Researcher: The target is the GAF domain of PA2567, a cyclic di-GMP phosphodiesterase from Pseudomonas aeruginosa. The site spans strands, adjoining loops and part of a helix.

The target sequence is: DEVFEEILAAATSYFQTPIALISILDHQRQWFRASIGLDIRQTPRRDSFCAYAILGKGVFEVADATLDPRFRDNPYVQGEPRIRFYAGAPLATAEGLNLGSLCVIDREPRGPLAERDVAMLEHFARLVMA

The starting antibody Fv, numbered sequentially along each chain, is: VH: EVQLVQSGAEVKKPGESLKISCKGSGYNFAIYSLGWVRQMPGKGLEWMGMIRPGSGDTYYSEKFKVQVTISADKSISTAYLQWSSLKASDTAMYYCARRLSLGIVALLYWGQGTLVTVSS VL: DIVMTQTPLSLSVTPGQPASISCRSSQSLDEFGTSLYLHWYLQKPGQSPQLLIYEVSNRASGVPDRFSGSGSGTDFTLKISRVEAEDVGVYYCMQLKNMPGTFGQGTKVEIK

Predicted complex (target, then binder):
């Protein structure tokens, strides 16, 4: 718990985002192992950005969720917390199984992350799995 | 140790302003939301609202939305509950409380309470 | 707002006897086949509230095992297997499924 607290605090500080999450996917839900900037325990899997983040090996980015057909009608985009920017790095096991994501979220749109910033988010995700 | 230490008891008259405080220590104040709970004399607990100190985001129960202002100064690890014009019905004990962990939102850490008495 | 209703509102118990407090919510607190949003607090005389049970059935640190919680949906129960003098106070259930959080009215437990 203290390790996750430190990682999420570092992520919010580095990316200057109001929200950072360690989210885990289940067959029906996304649940938050740790969260900064949200006070909810879980959401339906179908409403998660994390379900998309686990489909690949790299950081999954959404610059402005209101302009993305996958997310523009999402309840967390149209209602609180009014997600606009999302970037999530998969939480991969040694065997390559993606359990969820470490992500940062902003209520303002952002341009694409620079390569250095992508690498930093990936480093945070690896620290979570260690 | 996580501690929430609240400002002392207040005796006020109707119409006066008041700002009471809750200072958090032993944890990263900016990343944990902090709630306020009212208990009127002889009555039960009422959740008033909360603040996320890092962003300044607040959420209010509809009952309290225009009655109080919740704020925080993260540089001194302190949250505030504020009235611009007190009423006798504001007489109550006020608690601040923090969630158990970043994963569990149940309120584990409680301040000692601040008694506010409003009378003519 | 989700309304939380406790019964009884007052309970007078002989030391060593069991006690049971019911909490009913106006809406289901279940989500994804689990119930994680119901918490119990004890406020001893002259003290701040203290967390007793979180997420229906988990005892907070330092809470004796004579306290247990159970339930799902709209119906939840706190049980004390053997009431002791130190258990005197007012017990509150609380939901944090939806903002705003809401408390039950409280159940005052006294020793006969």
């Amino acid at each position: 718990d203290e390790v996750f607290e430190e990682i999420l605090a570092a992520a919010t500080s580095y990316f200057q985002t109001p929200i950072a999450l360690i989210s885990i996917l289940d067959h029906q839900r996304q649940w938050f192992r740790a969260s900064i900037g949200l006070d909810i325990r879980q959401t339906p899997r179908r409403d998660s950005f994390c379900a998309y983040a686990i489909l690949g090996k790299g950081v999954f980015e959404v610059a402005d969720a209101t302009l993305d057909p996958r997310f523009r009608d999402n309840p967390y985009v149209q209602g609180e917390p009014r997600i606009r920017f999302y970037a999530g790095a998969p939480l991969a096991t040694a065997e390559g199984l993606n359990l969820g994501s470490l992500c940062v979220i902003d209520r303002e749109p952002r341009g694409p992350l620079a390569e250095r910033d992508v690498a930093m988010l990936e480093h945070f995700a690896r620290l979570v799995m260690a | 140790e996580v501690q929430l230490v609240q400002s002392g008891a207040e005796v006020k008259k109707p119409g006066e302003s008041l700002k009471i405080s809750c200072k958090g220590s032993g944890y990263n104040f900016a990343i944990y939301s902090l709630g306020w709970v009212r208990q009127m004399p002889g009555k039960g607990l009422e959740w008033m609202g909360m603040i996320r100190p890092g962003s300044g985001d607040t959420y209010y129960s509809e009952k309290f939305k225009v009655q109080v202002t919740i704020s925080a100064d993260k540089s001194i690890s302190t949250a505030y509950l504020q009235w611009s014009s007190l009423k006798a019905s504001d007489t109550a004990m006020y608690y601040c409380a923090r969630r158990l962990s970043l994963g569990i939102v149940a309120l584990l850490y409680w301040g000692q309470g601040t008694l506010v008495t409003v009378s003519s | 707002d989700i309304v939380m209703t406790q019964t009884p509102l007052s309970l007078s118990v002989t030391p060593g006897q069991p006690a049971s407090i019911s909490c009913r919510s106006s809406q289901s607190l279940d989500e994804f086949g689990t119930s994680l949003y119901l918490h119990w607090y004890l406020q001893k005389p002259g003290q701040s509230p203290q967390l007793l049970i979180y997420e229906v059935s988990n005892r907070a640190s330092g809470v004796p095992d004579r306290f247990s919680g159970s339930g799902s949906g709209t119906d939840f129960t706190l049980k004390i297997s053997r009431v002791e003098a130190e258990d005197v106070g007012v017990y509150y259930c609380m939901q944090l499924k939806n903002m705003p959080g809401t408390f039950g009215q409280g159940t005052k437990v006294e020793i006969k």

Modeller: All structures and outcomes here are computed predictions, so real binding may differ.

Researcher: What happens with heavy R52→Y, heavy L102→Q and light F32→Q?

Modeller: The design ranks far worse. Originally, heavy R52 forms a salt bridge with target D39, heavy L102 nestles against target E5 and A34 through I36, and light F32 covers target Q28, R29 and Q42 through P44. The altered antibody cannot be placed reliably, and no single change can be blamed.

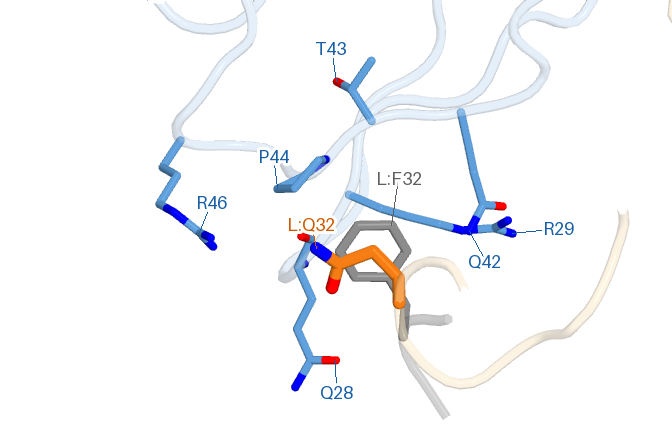
Light F32→Q is shown with the old side chain gray, the new one orange, and target residues including R29, Q42 and P44 blue. The close-ups each come from a single predicted structure, whose polar contacts are dashed; some don't hold up in repeat predictions, and the text doesn't count them.

Researcher: And heavy L102→S alone?

Modeller: That is predicted to be very damaging. Leucine fits between the target's helix and strand while its backbone hydrogen-bonds to target S35. Serine leaves the binding geometry uncertain, suggesting that leucine's nonpolar bulk holds that backbone pairing in place.

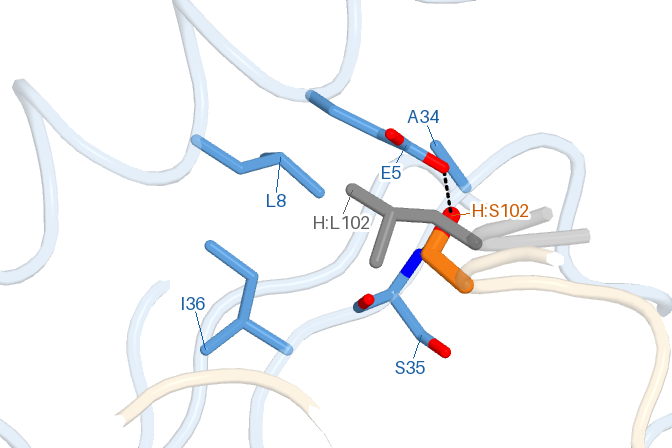
Heavy L102→S appears with target E5, L8, A34, S35 and I36.

Researcher: What about heavy G103→R?

Modeller: It comes out slightly ahead in the prediction and becomes the parent sequence. Glycine only grazes the target, whereas arginine rests against target R33 and hydrogen-bonds through its backbone to target R41. These gains may just outweigh repulsion from those arginines and a lost hydrogen bond between light Y37 and target Q42.

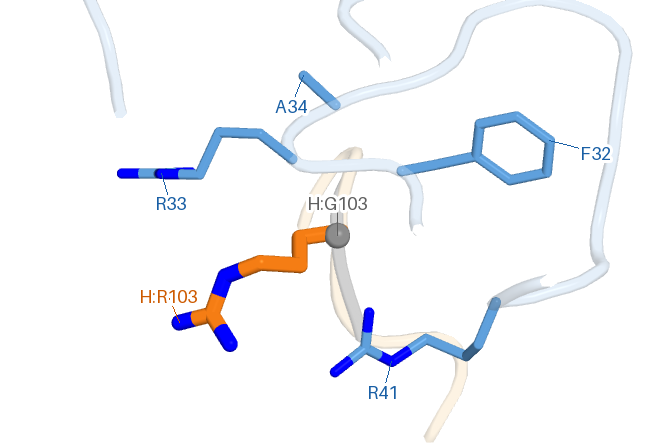
Heavy G103→R is drawn with target F32, R33, A34 and R41.

Researcher: How do heavy I31→F, heavy R99→L and light F32→Q fare?

Modeller: This design is expected to be a much weaker binder. In the parent sequence, heavy I31 touches target E5, A9 and I36, heavy R99 pairs with target D39, and light F32 supplies broad aromatic packing. No dependable arrangement emerges to show which loss matters most.

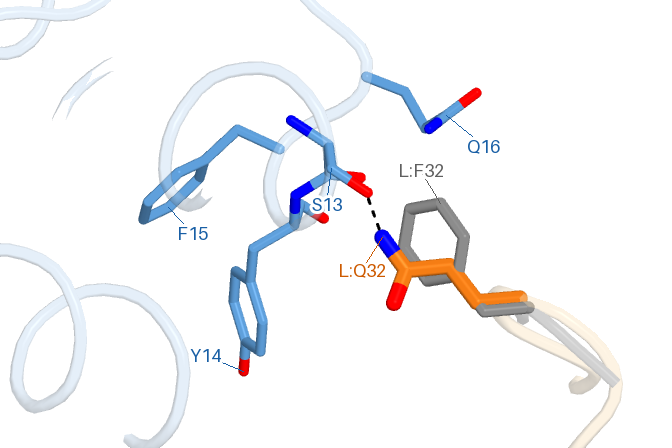
Light F32→Q is shown near target S13 through Q16, with the old binder overlaid on the new pose.

Researcher: What does heavy R99→N do?

Modeller: It ranks worse. Arginine makes a salt bridge with target D39 and a hydrogen bond to the backbone of target L38. Asparagine keeps no lasting contact, probably because it is short and neutral. Heavy S33 also loses its hydrogen bond to target D39.

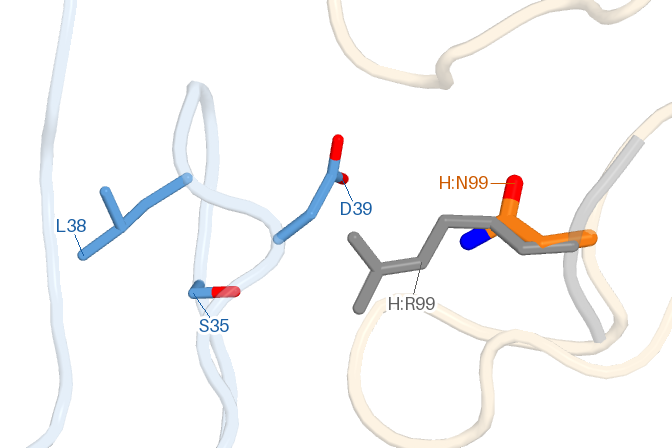
Heavy R99→N appears with target S35, L38 and D39.

Researcher: Suppose the heavy chain takes S33→N, R99→T and L102→Q.

Modeller: The design falls far behind in the prediction. It replaces partners of target D39 along with the leucine beside target S35. Disturbing both areas plausibly explains this, but the complex is too uncertain to describe new contacts.

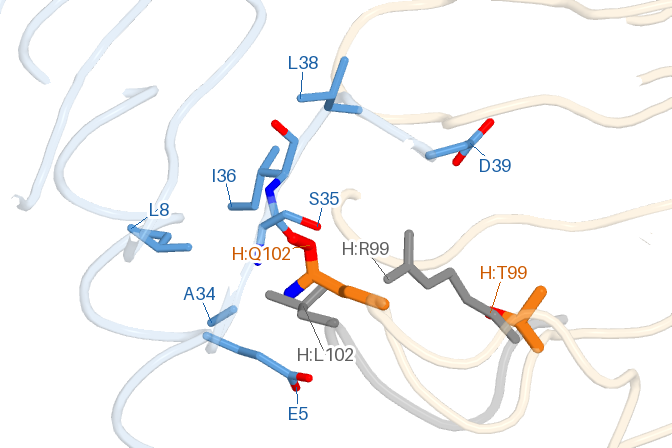
Heavy L102→Q and R99→T are drawn with target residues including E5, S35 and D39.

Researcher: And heavy V105→I?

Modeller: That ranks slightly better and is carried forward. Both side chains lie against target D39. Isoleucine may fill the space more snugly, though the contacts show no clear difference.

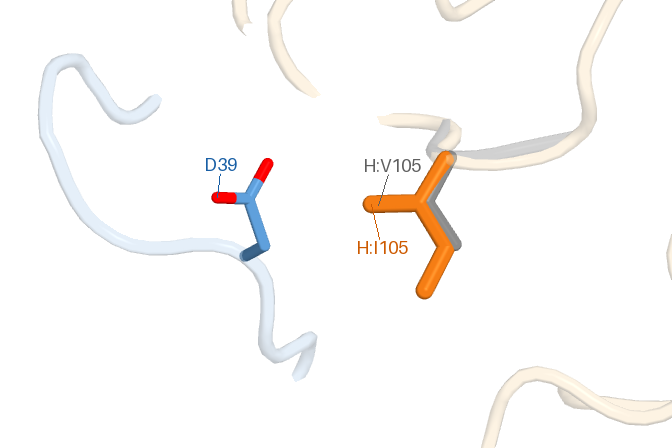
Heavy V105→I is shown beside target D39.

Researcher: What about L36→F, L96→R and G101→A in the light chain?

Modeller: Together they are predicted to be damaging. Light F36 keeps leucine's contact with target R41 and adds target Q42. Light R96 gains a salt bridge to target D39, while light position 101 makes no stable contact either way. These contacts don't explain the decline.

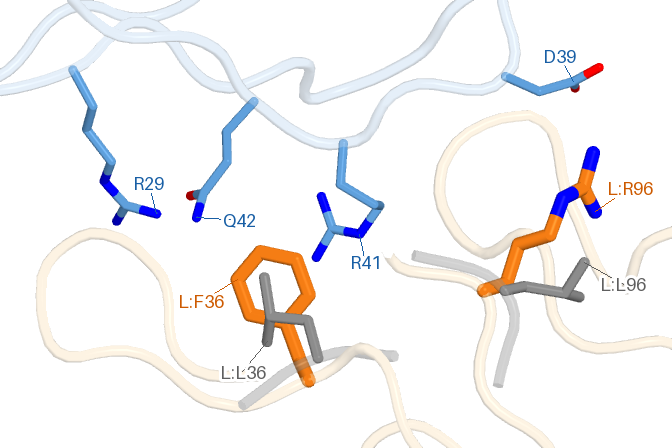
Light L36→F and L96→R appear with target R29, D39, R41 and Q42.

Researcher: How does light L96→R do by itself?

Modeller: It is predicted to be tolerated, ranking about level, so the parent sequence stays. Arginine reaches target D39, which leucine does not, but packing is lost between heavy L102 and target S35 and between light L36 and target R41, perhaps cancelling the gain. The previous decline therefore probably involves the other changes or their combination with this one.

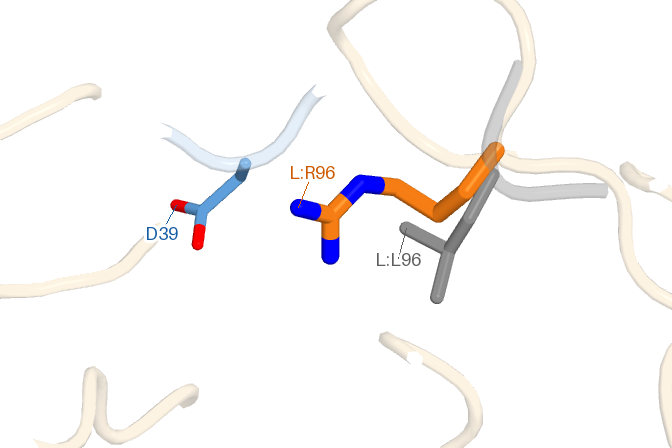
Light L96→R is drawn beside target D39.

Researcher: What follows from heavy Y32→R, R99→H and L102→N?

Modeller: A much weaker binder is expected. Heavy R32 trades tyrosine's packing and hydrogen bond with target E5 for a salt bridge. Heavy H99 lets go of target L38 and D39. Heavy N102 hydrogen-bonds to target E5 and S35 but loses leucine's packing against target E5, A34 and I36. New polar contacts apparently cannot cover these losses.

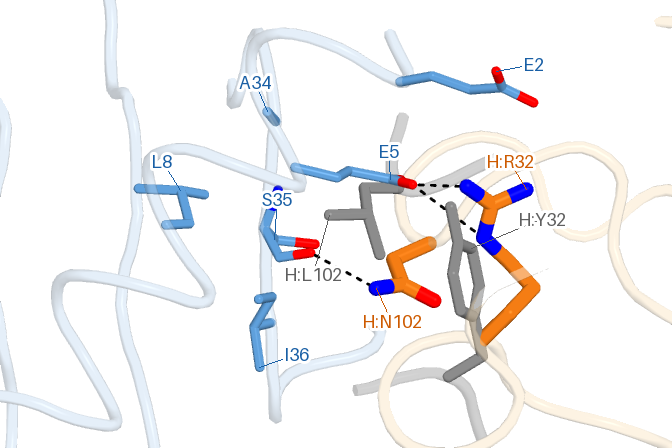
Heavy L102→N and Y32→R appear with target residues including E5, S35 and I36.

Researcher: And heavy I105→N with light Y37→N and E55→Y?

Modeller: That design ranks far worse. Heavy N105 only brushes target D39, where isoleucine sat closely. Light N37 gives up tyrosine's contact with target R41, and light Y55 replaces a salt bridge to that arginine with packing. Although light E31 now pairs with target R41, the combined losses seem to dominate.

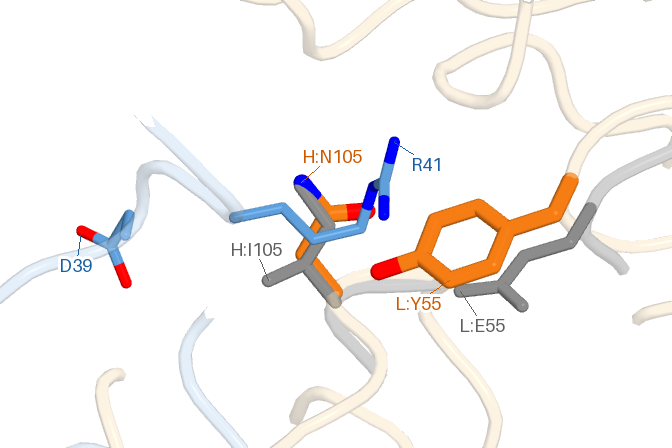
Light E55→Y and heavy I105→N are shown with target D39 and R41.

Researcher: How about heavy R52→M, heavy R99→M and light F32→Q?

Modeller: They come out far behind in the prediction. Methionines cannot reproduce the arginines' salt bridges to target D39, and glutamine lacks the ring that lay against target Q42 through P44. Any of these could matter, as no trustworthy placement emerges.

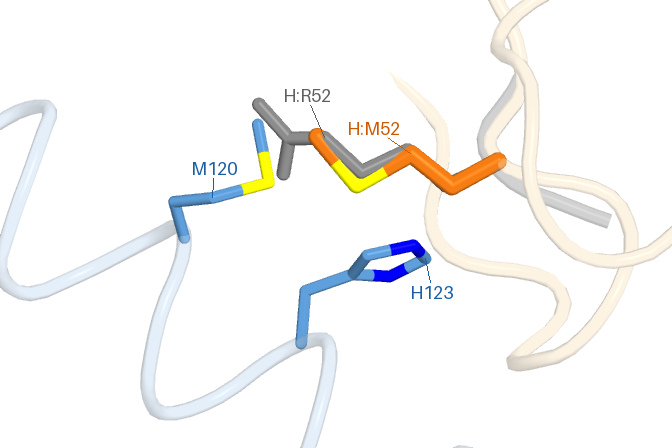
Heavy R52→M is shown near target M120 and H123, with the old binder overlaid on the new pose.

Researcher: What happens with heavy R52→Y, light T34→Q and light E55→D?

Modeller: The set is predicted to be advantageous and becomes the parent sequence. Heavy Y52 gives up the salt bridge to target D39 but lies along target G37 through D39, hydrogen-bonding to the latter's backbone. It also removes a positive charge near target R107. Light Q34 hydrogen-bonds to target R29, where threonine only skimmed target Q42, and light D55 keeps the bridge to target R41. The tyrosine plausibly helps, but its effect isn't isolated.

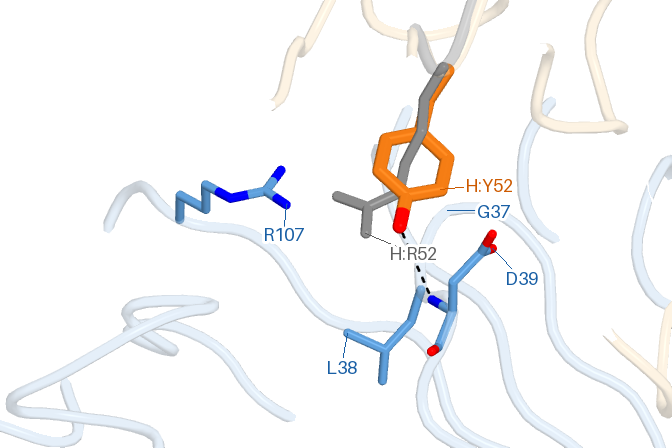
Heavy R52→Y appears with target G37, L38, D39 and R107.

Researcher: And light Q34→V, D55→E and L96→R?

Modeller: This design ranks slightly better and is kept. Light V34 loses the hydrogen bond to target R29, light E55 still pairs with target R41, and light R96 adds a salt bridge to target D39. That arginine made little difference alone, so the gain may reflect its new surroundings or the other changes.

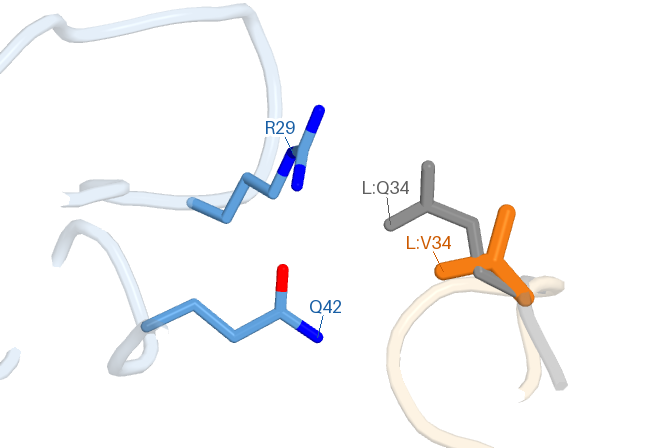
Light Q34→V is drawn with target R29 and Q42.

Researcher: Which design leads overall?

Modeller: That last one, which ranks far better than the start and has a confidently predicted interface. It carries heavy R52→Y, G103→R and V105→I, plus light T34→V and L96→R.

Its sequence is: VH: EVQLVQSGAEVKKPGESLKISCKGSGYNFAIYSLGWVRQMPGKGLEWMGMIYPGSGDTYYSEKFKVQVTISADKSISTAYLQWSSLKASDTAMYYCARRLSLRIIALLYWGQGTLVTVSS VL: DIVMTQTPLSLSVTPGQPASISCRSSQSLDEFGVSLYLHWYLQKPGQSPQLLIYEVSNRASGVPDRFSGSGSGTDFTLKISRVEAEDVGVYYCMQRKNMPGTFGQGTKVEIK

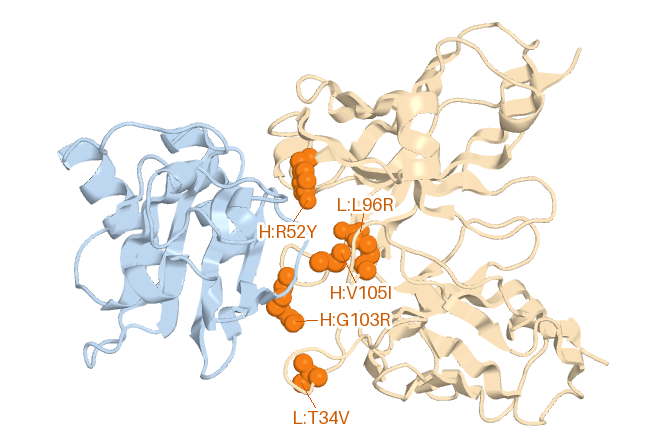
The whole complex shows the target pale blue, the binder pale orange, and side chains differing from the start as orange spheres.

Researcher: What does this target want from a binder?

Modeller: The predictions most clearly favor a nonpolar side chain like heavy L102 beside target A34 through I36, and a long, positive one like heavy R99 at target D39. Heavy R103 and I105 bring small gains.

With less certainty, because they only change in groups, the predictions favor aromatics at heavy 52 and light 32 and 37, a small hydrogen-bonding side chain at heavy 33, and an acid at light 55 facing target R41. They argue against polar replacements for heavy L102, removing the charge at heavy 99, and assuming that an extra salt bridge will improve a design.